# An Antibody Fv on an Acid-Edged, Greasy Surface of a BFD-Like Domain

The surface this binder covers is a ridge of greasy strand residues with acidic residues around it and exposed loops alongside. It belongs to a BFD domain protein, a (2Fe-2S)-binding domain protein from Thermincola, and the sequence shown may be only one domain of it. The binder is an antibody Fv, with a heavy-chain and a light-chain variable domain. Everything reported here, structures and outcomes alike, is computed: the effect of each mutation is inferred from a model's own judgement of the predicted interface, not measured.

Target sequence: MAPENKLISNDNLCPVCGKQGAGVKNETVRHLVKDNLVESVGSDDYSLCMTEDCEVVYFKPDIVFYRHDLTVPVWFKNNANPRYICYCNRVTQEQIENAVINGNARTVKDVARLTGAMKNGQCLLNNPTGKCCGPVIQQIIDNALLQK

Starting binder: VH: EVQLQESGPSLVKPSQTLSLTCSVTGDSIIRYEFSWIRKFPGNKLEYMGYINPNGRTEYHPSLKSRISITRDTSKNQYYLQLNSVTTEDTATYYCASRYGSVWGAGTTVTVSS VL: DIVLTQSPATLSVTPGDSVSLSCRASQSVGKKLHWYQQKSHESPRLLIKYASELASGIPSRFSGSGSGTDFTLSINSVETEDFGMYFCQQTAVFPFTFGGGTKLEIK

Predicted complex (target, then binder):
């Protein structure tokens, strides 16, 4: 450890990679951890480790859950397979890219029509981030167009 | 829920090494952060240090030269080693989670000739 | 190290009384102040985390307040099982430190 200010304890830092986590609701964590771990989730909200190369997904003081503790792949982690973007309808990054490249999709609405993404979604429960997949779909559209 | 239980000697001679074991049941230690805390005669508590799920440690500065906290994931245990003890190290030693949500029962260690 | 000063050292009360225990930090710890109960022949038990959040399984007669340097643990209508030692702990700066304790005893 280095200078005095690095002695300040920050329990929002991932205990493995040291990066600050994003907030995630208890309901998301409880829904996505394996059945045998549900009792260990407790009643608190968690932090989400966004680091692509880190095996930690959820953490709070005293406990972590790893990628292998979840029932689904985590889309932003390295080597996620399948790489779901819309978990509710099981739409993958590859399907969205194909809709852009071969289906001429240009908007999130186009992608939704061609892939079934975003229909009747419950992203709070099904997405590891607990957040809507729409903005991520738009980012994938934009990136796919740049690759053309 | 995890349960913690300390084990080790109750009597250690000055200048020797105190070695304690914390046995963990109920879940794998790979998901948890653990600490050692001691209570001196007179009810003073001292947070000695902790170990993260990846094995990295932080130690109280006054103990840093003589403390070691380690673990064995295959045995689901973690350990305290305190070198060069003196009578001032006489205390009840607790293993606990890093942020104190779970505690062991404690084990009293006397350092005396 | 951050010094935590608890007062009073001893508090004598009758079951049914409401009480407040004080913890003062030598520098700001924000909300990273926690309260523990330790009864005779038992290990410490977490009561309050982050100044005011009730820990799992703790009765609602316990509550906490404060931020920065001045913190209070309150027990509304003390029950006979509440007698024992109470410690505050800060986790803002390592090493984490504890207060000297308040003994809650029957009058």
């Amino acid at each position: 450890m280095a200078p005095e200010n690095k002695l300040i304890s920050n329990d929002n830092l991932c205990p493995v990679c040291g990066k600050q986590g994003a907030g995630v609701k208890n309901e998301t964590v409880r829904h996505l951890v394996k059945d045998n771990l549900v009792e260990s989730v407790g009643s608190d909200d968690y932090s989400l480790c966004m680091t692509e190369d880190c095996e930690v997904v959820y953490f709070k003081p005293d406990i972590v859950f790893y990628r292998h503790d979840l029932t689904v792949p985590v889309w932003f982690k390295n080597n996620a397979n399948p790489r779901y973007i819309c978990y509710c309808n099981r739409v993958t990054q590859e399907q969205i890219e194909n809709a852009v490249i071969n289906g001429n999709a240009r908007t999130v609405k186009d992608v939704a029509r061609l892939t079934g993404a975003m229909k009747n979604g419950q992203c709070l429960l099904n997405n590891p981030t607990g957040k809507c997949c729409g903005p991520v779909i738009q980012q994938i559209i934009d990136n796919a167009l740049l690759q053309k | 829920e995890v349960q913690l239980q300390e084990s080790g000697p109750s009597l250690v001679k000055p200048s020797q090494t105190l070695s304690l074991t914390c046995s963990v049941t109920g879940d794998s230690i790979i998901r948890y952060e653990f600490s050692w805390i001691r209570k001196f005669p007179g009810n003073k508590l001292e947070y000695m240090g902790y170990i993260n799920p990846n094995g990295r440690t932080e130690y109280h500065p006054s103990l840093k030269s003589r403390i070691s906290i380690t673990r064995d994931t295959s045995k689901n245990q973690y350990y305290l080693q305190l070198n060069s003890v003196t009578t001032e190290d006489t205390a009840t030693y607790y293993c606990a989670s890093r942020y104190g949500s779970v505690w062991g029962a404690g084990t009293t260690v006397t350092v005396s000739s | 190290d951050i010094v935590l000063t608890q007062s009073p050292a001893t508090l004598s009360v009758t079951p049914g009384d409401s009480v407040s225990l004080s913890c003062r930090a030598s520098q700001s710890v924000g909300k990273k102040l926690h309260w523990y109960q330790q009864k005779s022949h038992e290990s410490p038990r977490l009561l309050i985390k982050y100044a005011s959040e009730l820990a799992s399984g703790i009765p609602s007669r316990f509550s906490g307040s404060g931020s920065g340097t001045d913190f209070t643990l309150s027990i509304n209508s003390v029950e006979t099982e509440d007698f024992g030692m109470y410690f505050c702990q800060q986790t803002a700066v390592f090493p984490f430190t504890f207060g000297g304790g308040t003994k809650l005893e029957i009058k």

Binder residues are numbered sequentially along each chain, not by an antibody scheme.

In the starting model, the heavy chain covers most of the greasy ridge. Heavy-chain I30 packs on target Y66, and heavy-chain R31 reaches across L37 and F65 to a salt bridge with D69. Heavy-chain E33, S97, R98, Y99 and S101 all gather around target D62. The light chain holds the loop from L7 to D11, while its K49 pairs with target D44. Each variant below is compared with the parent, the best design up to that point.

## Heavy-chain P53I/light-chain F94V

Our model estimates that heavy-chain P53I/light-chain F94V leaves binding about unchanged, so the parent stays. Heavy-chain P53 packs on target P15 and V64; I53 keeps both and adds V16. Light-chain F94 has a backbone-to-backbone hydrogen bond with target L7, which V94 retains while also packing on L7. Elsewhere, heavy-chain E33 loses its hydrogen bond to the backbone of D62. Both mutations exchange one hydrophobic side chain for another, which may be why so little changes.

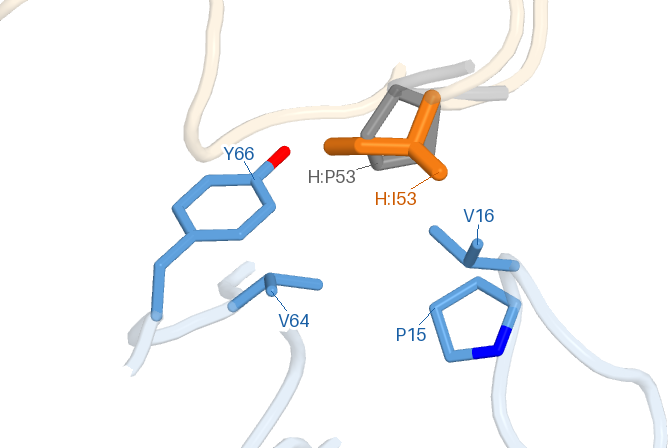
Heavy-chain P53I beside target P15, V16, V64 and Y66, with the old side chain in gray, the new one in orange and the target's residues in blue. Dashes in these pictures mark polar contacts in a single prediction; the discussion ignores those that don't recur across predictions.

## Heavy-chain I30T/light-chain A92I

In the heavy-chain I30T/light-chain A92I variant, the binder's predicted hold on the target is far weaker, and the parent is kept. In the parent, heavy-chain I30 packs on target Y66 and its backbone hydrogen-bonds to the same residue, while light-chain A92 shares a backbone-to-backbone hydrogen bond with S9. The variant yields no reliable complex, so there are no new contacts to read. Threonine is smaller and more polar than isoleucine, and may suit the greasy face of Y66 less well, but the pair does not show which mutation does the harm.

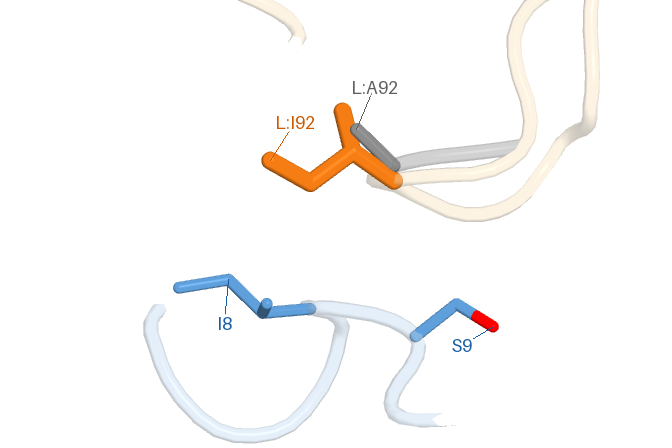
Light-chain A92I near target I8 and S9, with the variant laid onto the earlier design's pose.

## Light-chain K32M/light-chain T91Y

In the predictions, light-chain K32M/T91Y appears to compromise binding severely; the parent remains. The side chain of light-chain K32 hydrogen-bonds to the backbone of target S9, and the backbone of T91 also bonds to S9. M32 has only a marginal contact with D11, Y91 has no lasting one, and the whole binder shifts on the surface. Tyrosine is much larger than threonine, so crowding at position 91 is one possible cause, though the two mutations are not separated.

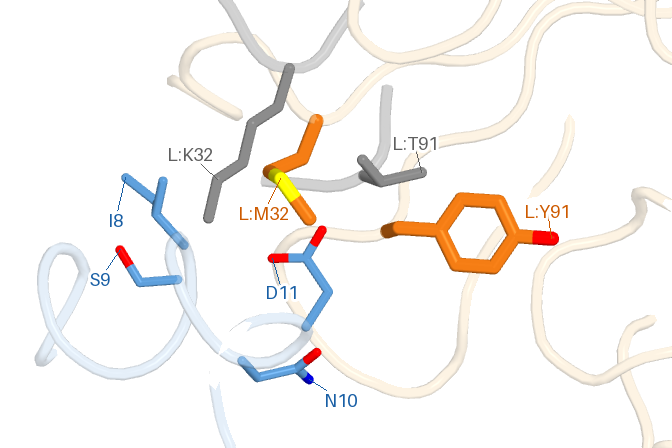
Light-chain K32M and T91Y near target I8, S9, N10 and D11.

## Heavy-chain N52S/heavy-chain Y99W

Computationally, the binder carrying heavy-chain N52S/Y99W is expected to bind unfavorably compared with the parent, which is carried forward. Residue 52 hardly meets target P15 either way. Y99 packs on D11, P61 and D62; W99 keeps P61, D62 and the backbone hydrogen bond to D62 but loses D11. Heavy-chain P53 also loses V64, and light-chain E53 comes near D44, acid against acid. The extra bulk of tryptophan may be hard to accommodate here, but the contacts do not settle the matter.

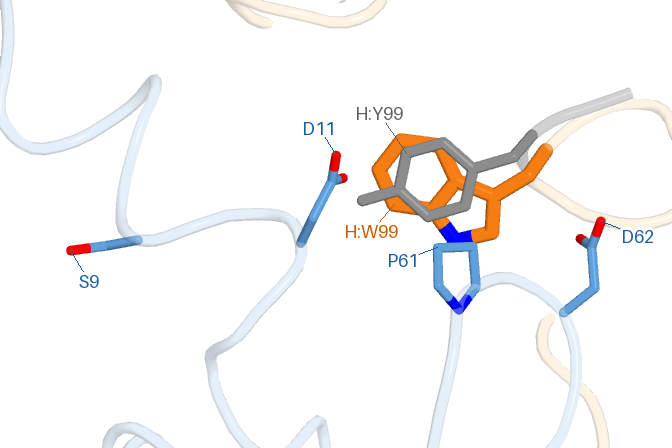
Heavy-chain Y99W near target S9, D11, P61 and D62.

## Heavy-chain S97N/light-chain Y50K

The heavy-chain S97N/light-chain Y50K variant probably binds less strongly, according to the model, and the parent stays. Heavy-chain S97 packs on target D62 and hydrogen-bonds to it, whereas N97 only grazes it. Light-chain Y50 packs on D11 and hydrogen-bonds to it; K50 replaces both contacts with a salt bridge. Nearby, heavy-chain R98 loses its backbone hydrogen bond to D62. Lysine matches the charge of D11 but lacks tyrosine's aromatic ring, so the new salt bridge may not repay what is lost.

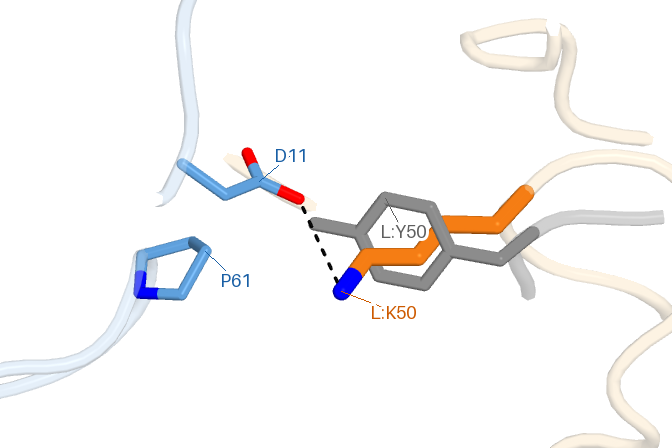
Light-chain Y50K near target D11 and P61.

## Heavy-chain R31K/heavy-chain E33D

Our model estimates that heavy-chain R31K/E33D greatly diminishes binding, so the parent is retained. R31 packs on target L37 and F65, forms a salt bridge with D69 and shares a backbone-to-backbone hydrogen bond with V64. The side chain of E33 bonds to the backbone of D62, even though two acids lie close together there. No dependable complex emerges for the variant. Both mutations preserve charge while changing size and shape, which suggests that charge alone does not satisfy this region.

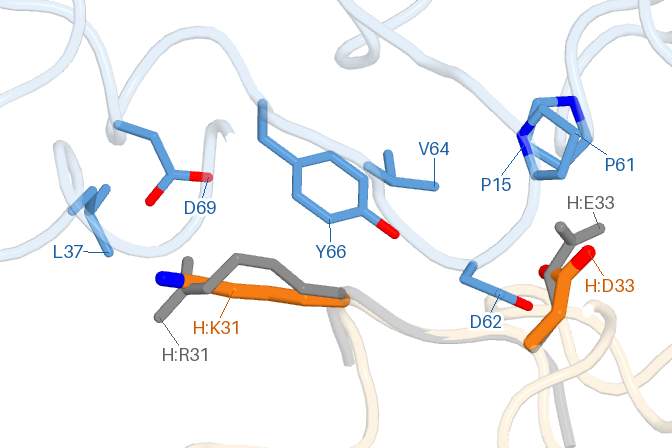
Heavy-chain R31K and E33D near target P15, L37, P61, D62, V64, Y66 and D69.

## Heavy-chain R31Q/heavy-chain R98M

In the heavy-chain R31Q/R98M variant, the binder's predicted hold on the target is far weaker, and the parent is unchanged. R31 has the same broad set of contacts as before, including the salt bridge with target D69; R98 contributes a backbone hydrogen bond to D62. Again the model finds no trustworthy arrangement to compare. Two positive charges disappear from a surface rich in acids, a plausible reason for the loss, though their separate shares are unknown.

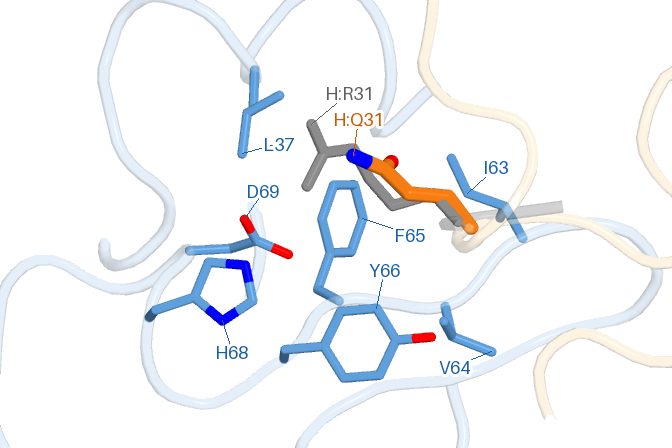
Heavy-chain R31Q near target L37, I63, V64, F65, Y66, H68 and D69, with the variant laid onto the earlier design's pose.

## Heavy-chain N52T/heavy-chain S97L

In the predictions, heavy-chain N52T/S97L appears to be neutral for binding, and the parent is still carried forward. T52, like N52, scarcely meets target P15. L97 still packs on D62 but gives up the serine's hydrogen bond. Heavy-chain E33 loses its contacts with D62 and P53 loses V64, while R31 gains packing on I63 and V64. That added greasy contact may offset the lost polar ones.

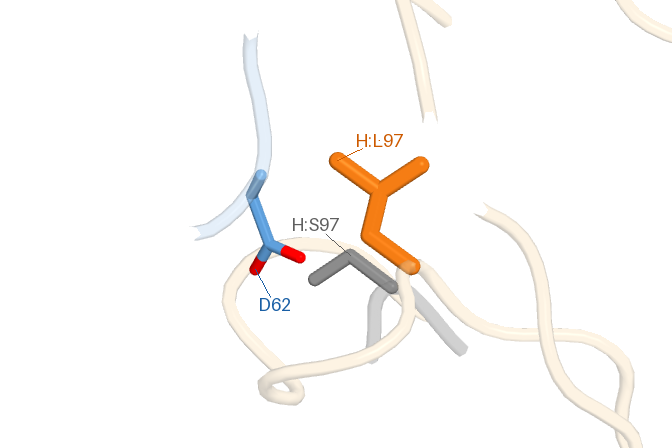
Heavy-chain S97L beside target D62.

## Heavy-chain R98L/light-chain Y50F

Computationally, the binder carrying heavy-chain R98L/light-chain Y50F is expected to bind very unfavorably compared with the parent, which is kept. Heavy-chain R98 offers a backbone hydrogen bond to target D62, and light-chain Y50 packs on D11 and hydrogen-bonds to it. The variant's complex cannot be placed with confidence. Leucine removes a positive charge and phenylalanine removes a hydroxyl, both near acids, which may explain the loss without dividing it between them.

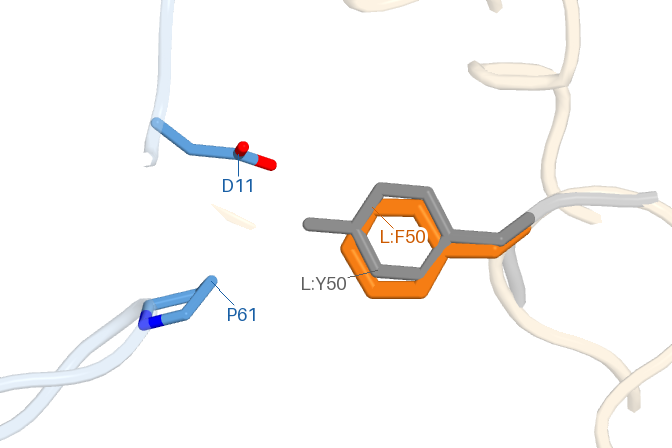
Light-chain Y50F near target D11 and P61, with the variant laid onto the earlier design's pose.

## Heavy-chain Y32L/heavy-chain E33L

The heavy-chain Y32L/E33L variant probably binds more strongly, the model predicts, and it becomes the new parent. Y32 packs on target I63, while L32 makes only a glancing contact with D62. L33 does more: it packs on P15, D62 and V64 and gains a backbone-to-backbone hydrogen bond with D62. Heavy-chain D27 also hydrogen-bonds to S40. Replacing an acid beside D62 with a greasy side chain plausibly suits this spot, although Y32L came with it.

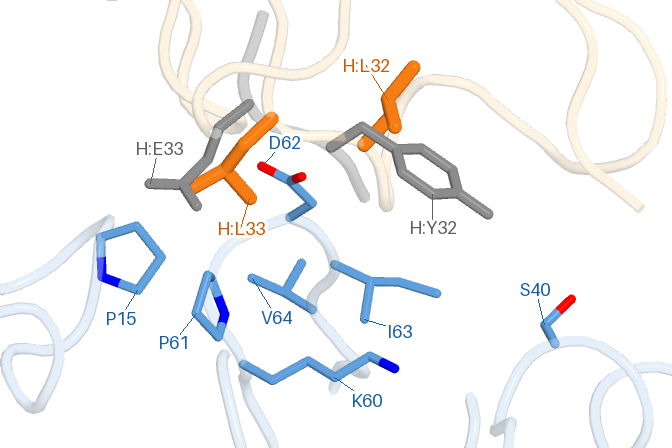
Heavy-chain Y32L and E33L near target P15, S40, K60, P61, D62, I63 and V64.

## Heavy-chain F34L/heavy-chain Y99E

Our model estimates that heavy-chain F34L/Y99E boosts binding, and this variant takes over as the parent. Neither F34 nor L34 has a lasting contact with the target. E99 keeps Y99's packing on P61 and D62 but loses D11 and the backbone hydrogen bond to D62. Meanwhile, heavy-chain L32 now packs on I63 and L33 on P61. An acid near D62 is not an obvious improvement, so the direct contacts at position 99 do not explain the gain.

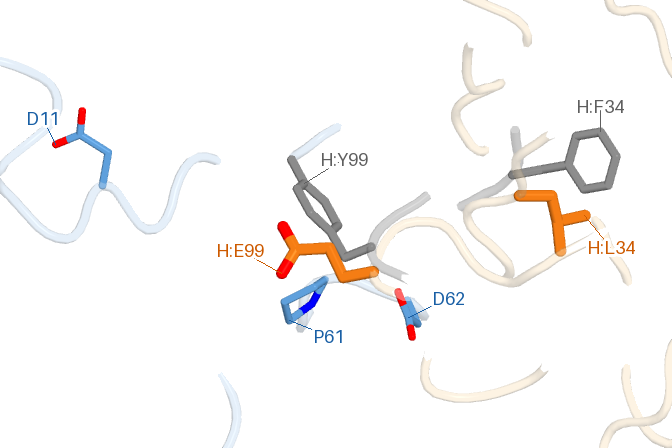
Heavy-chain F34L and Y99E near target D11, P61 and D62.

## Heavy-chain I30P/heavy-chain S97M

In the heavy-chain I30P/S97M variant, the binder's predicted hold on the target is far weaker, and the parent stands. In this parent, the backbone of I30 hydrogen-bonds to target Y66, and S97 makes only light contact with D62. The variant gives no complex the model trusts. Proline is more rigid than isoleucine and may disturb a position that works through its backbone, but S97M could also contribute.

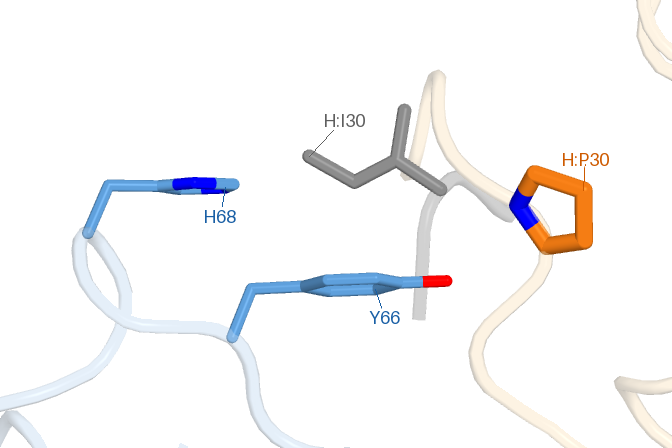
Heavy-chain I30P near target Y66 and H68.

## Heavy-chain L32Y/heavy-chain E99L

In the predictions, heavy-chain L32Y/E99L appears to boost binding, and the variant becomes the parent. Y32, the starting residue restored, packs on target I63 just as L32 does. L99 packs on P61 and regains a backbone hydrogen bond to D62, though it gives up E99's packing there. Heavy-chain R98 gains a hydrogen bond to S9, while L33 loses P61. Removing a negative charge beside D62 may help, but the two mutations are not tested apart.

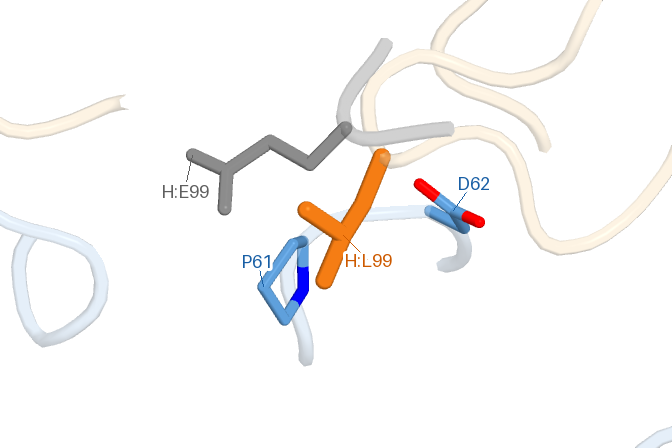
Heavy-chain E99L near target P61 and D62.

## Light-chain K32N/light-chain A92L

Computationally, the binder carrying light-chain K32N/A92L is expected to bind comparably to the parent, which remains in place. N32 loses the lysine's hydrogen bond to the backbone of target S9 and finds no lasting replacement. L92 keeps the backbone-to-backbone bond with S9. Because that bond does not depend on the side chain, it may help the loop tolerate the change.

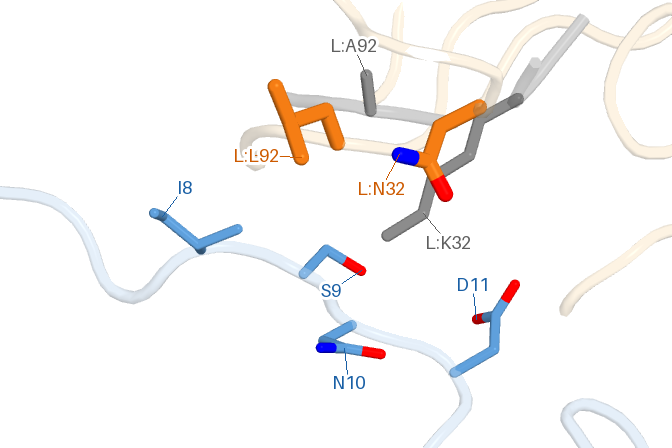
Light-chain K32N and A92L near target I8, S9, N10 and D11.

## The design that emerges

The best design is therefore the parent left standing after the last comparison. It differs from the start by heavy-chain E33L, F34L and Y99L, and its predicted binding is far better.

Final binder: VH: EVQLQESGPSLVKPSQTLSLTCSVTGDSIIRYLLSWIRKFPGNKLEYMGYINPNGRTEYHPSLKSRISITRDTSKNQYYLQLNSVTTEDTATYYCASRLGSVWGAGTTVTVSS VL: DIVLTQSPATLSVTPGDSVSLSCRASQSVGKKLHWYQQKSHESPRLLIKYASELASGIPSRFSGSGSGTDFTLSINSVETEDFGMYFCQQTAVFPFTFGGGTKLEIK

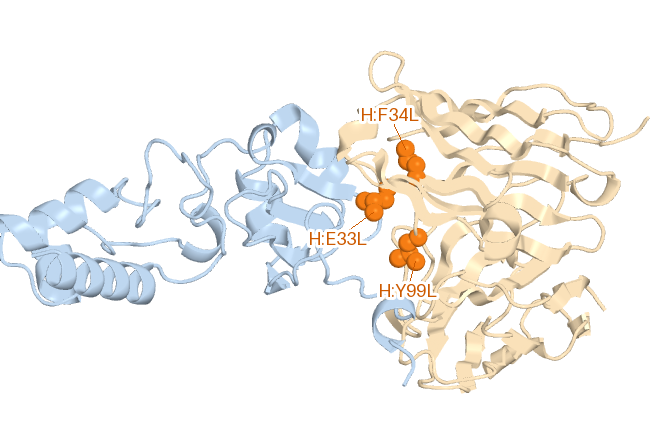
The whole final complex, with the target in pale blue, the binder in pale orange and the side chains that differ from the start as orange spheres.

## What this target wants from a binder

The predictions favor a heavy chain that is greasy over the ridge and positive toward its acidic edge. At position 30, isoleucine suits target Y66; threonine and proline both appear in much weaker variants. At 31, arginine combines packing on L37, V64, F65 and Y66 with a salt bridge to D69, and neither lysine nor glutamine is a proven substitute. At 33, leucine is favored over an acid, filling the space by P15, D62 and I63.

Near D62, position 99 favors leucine, with tryptophan the doubtful choice; glutamate was part of one gain, but its replacement by leucine was part of another. Arginine at 98 is worth keeping: in the final model it reaches S9 and D11, and both variants without it fare badly. Serine at 97 is the safe option, since leucine looks neutral while asparagine and methionine occur only in weaker variants.

On the light chain, tyrosine at 50 offers D11 both an aromatic ring and a hydrogen bond, and neither lysine nor phenylalanine supplies both. Positions 32 and 92 tolerate asparagine and leucine together, but methionine at 32 and isoleucine at 92 remain suspect. Threonine at 91 is best left alone. Most of these mutations were tested in pairs, so each preference is a lead to test singly, not a settled rule.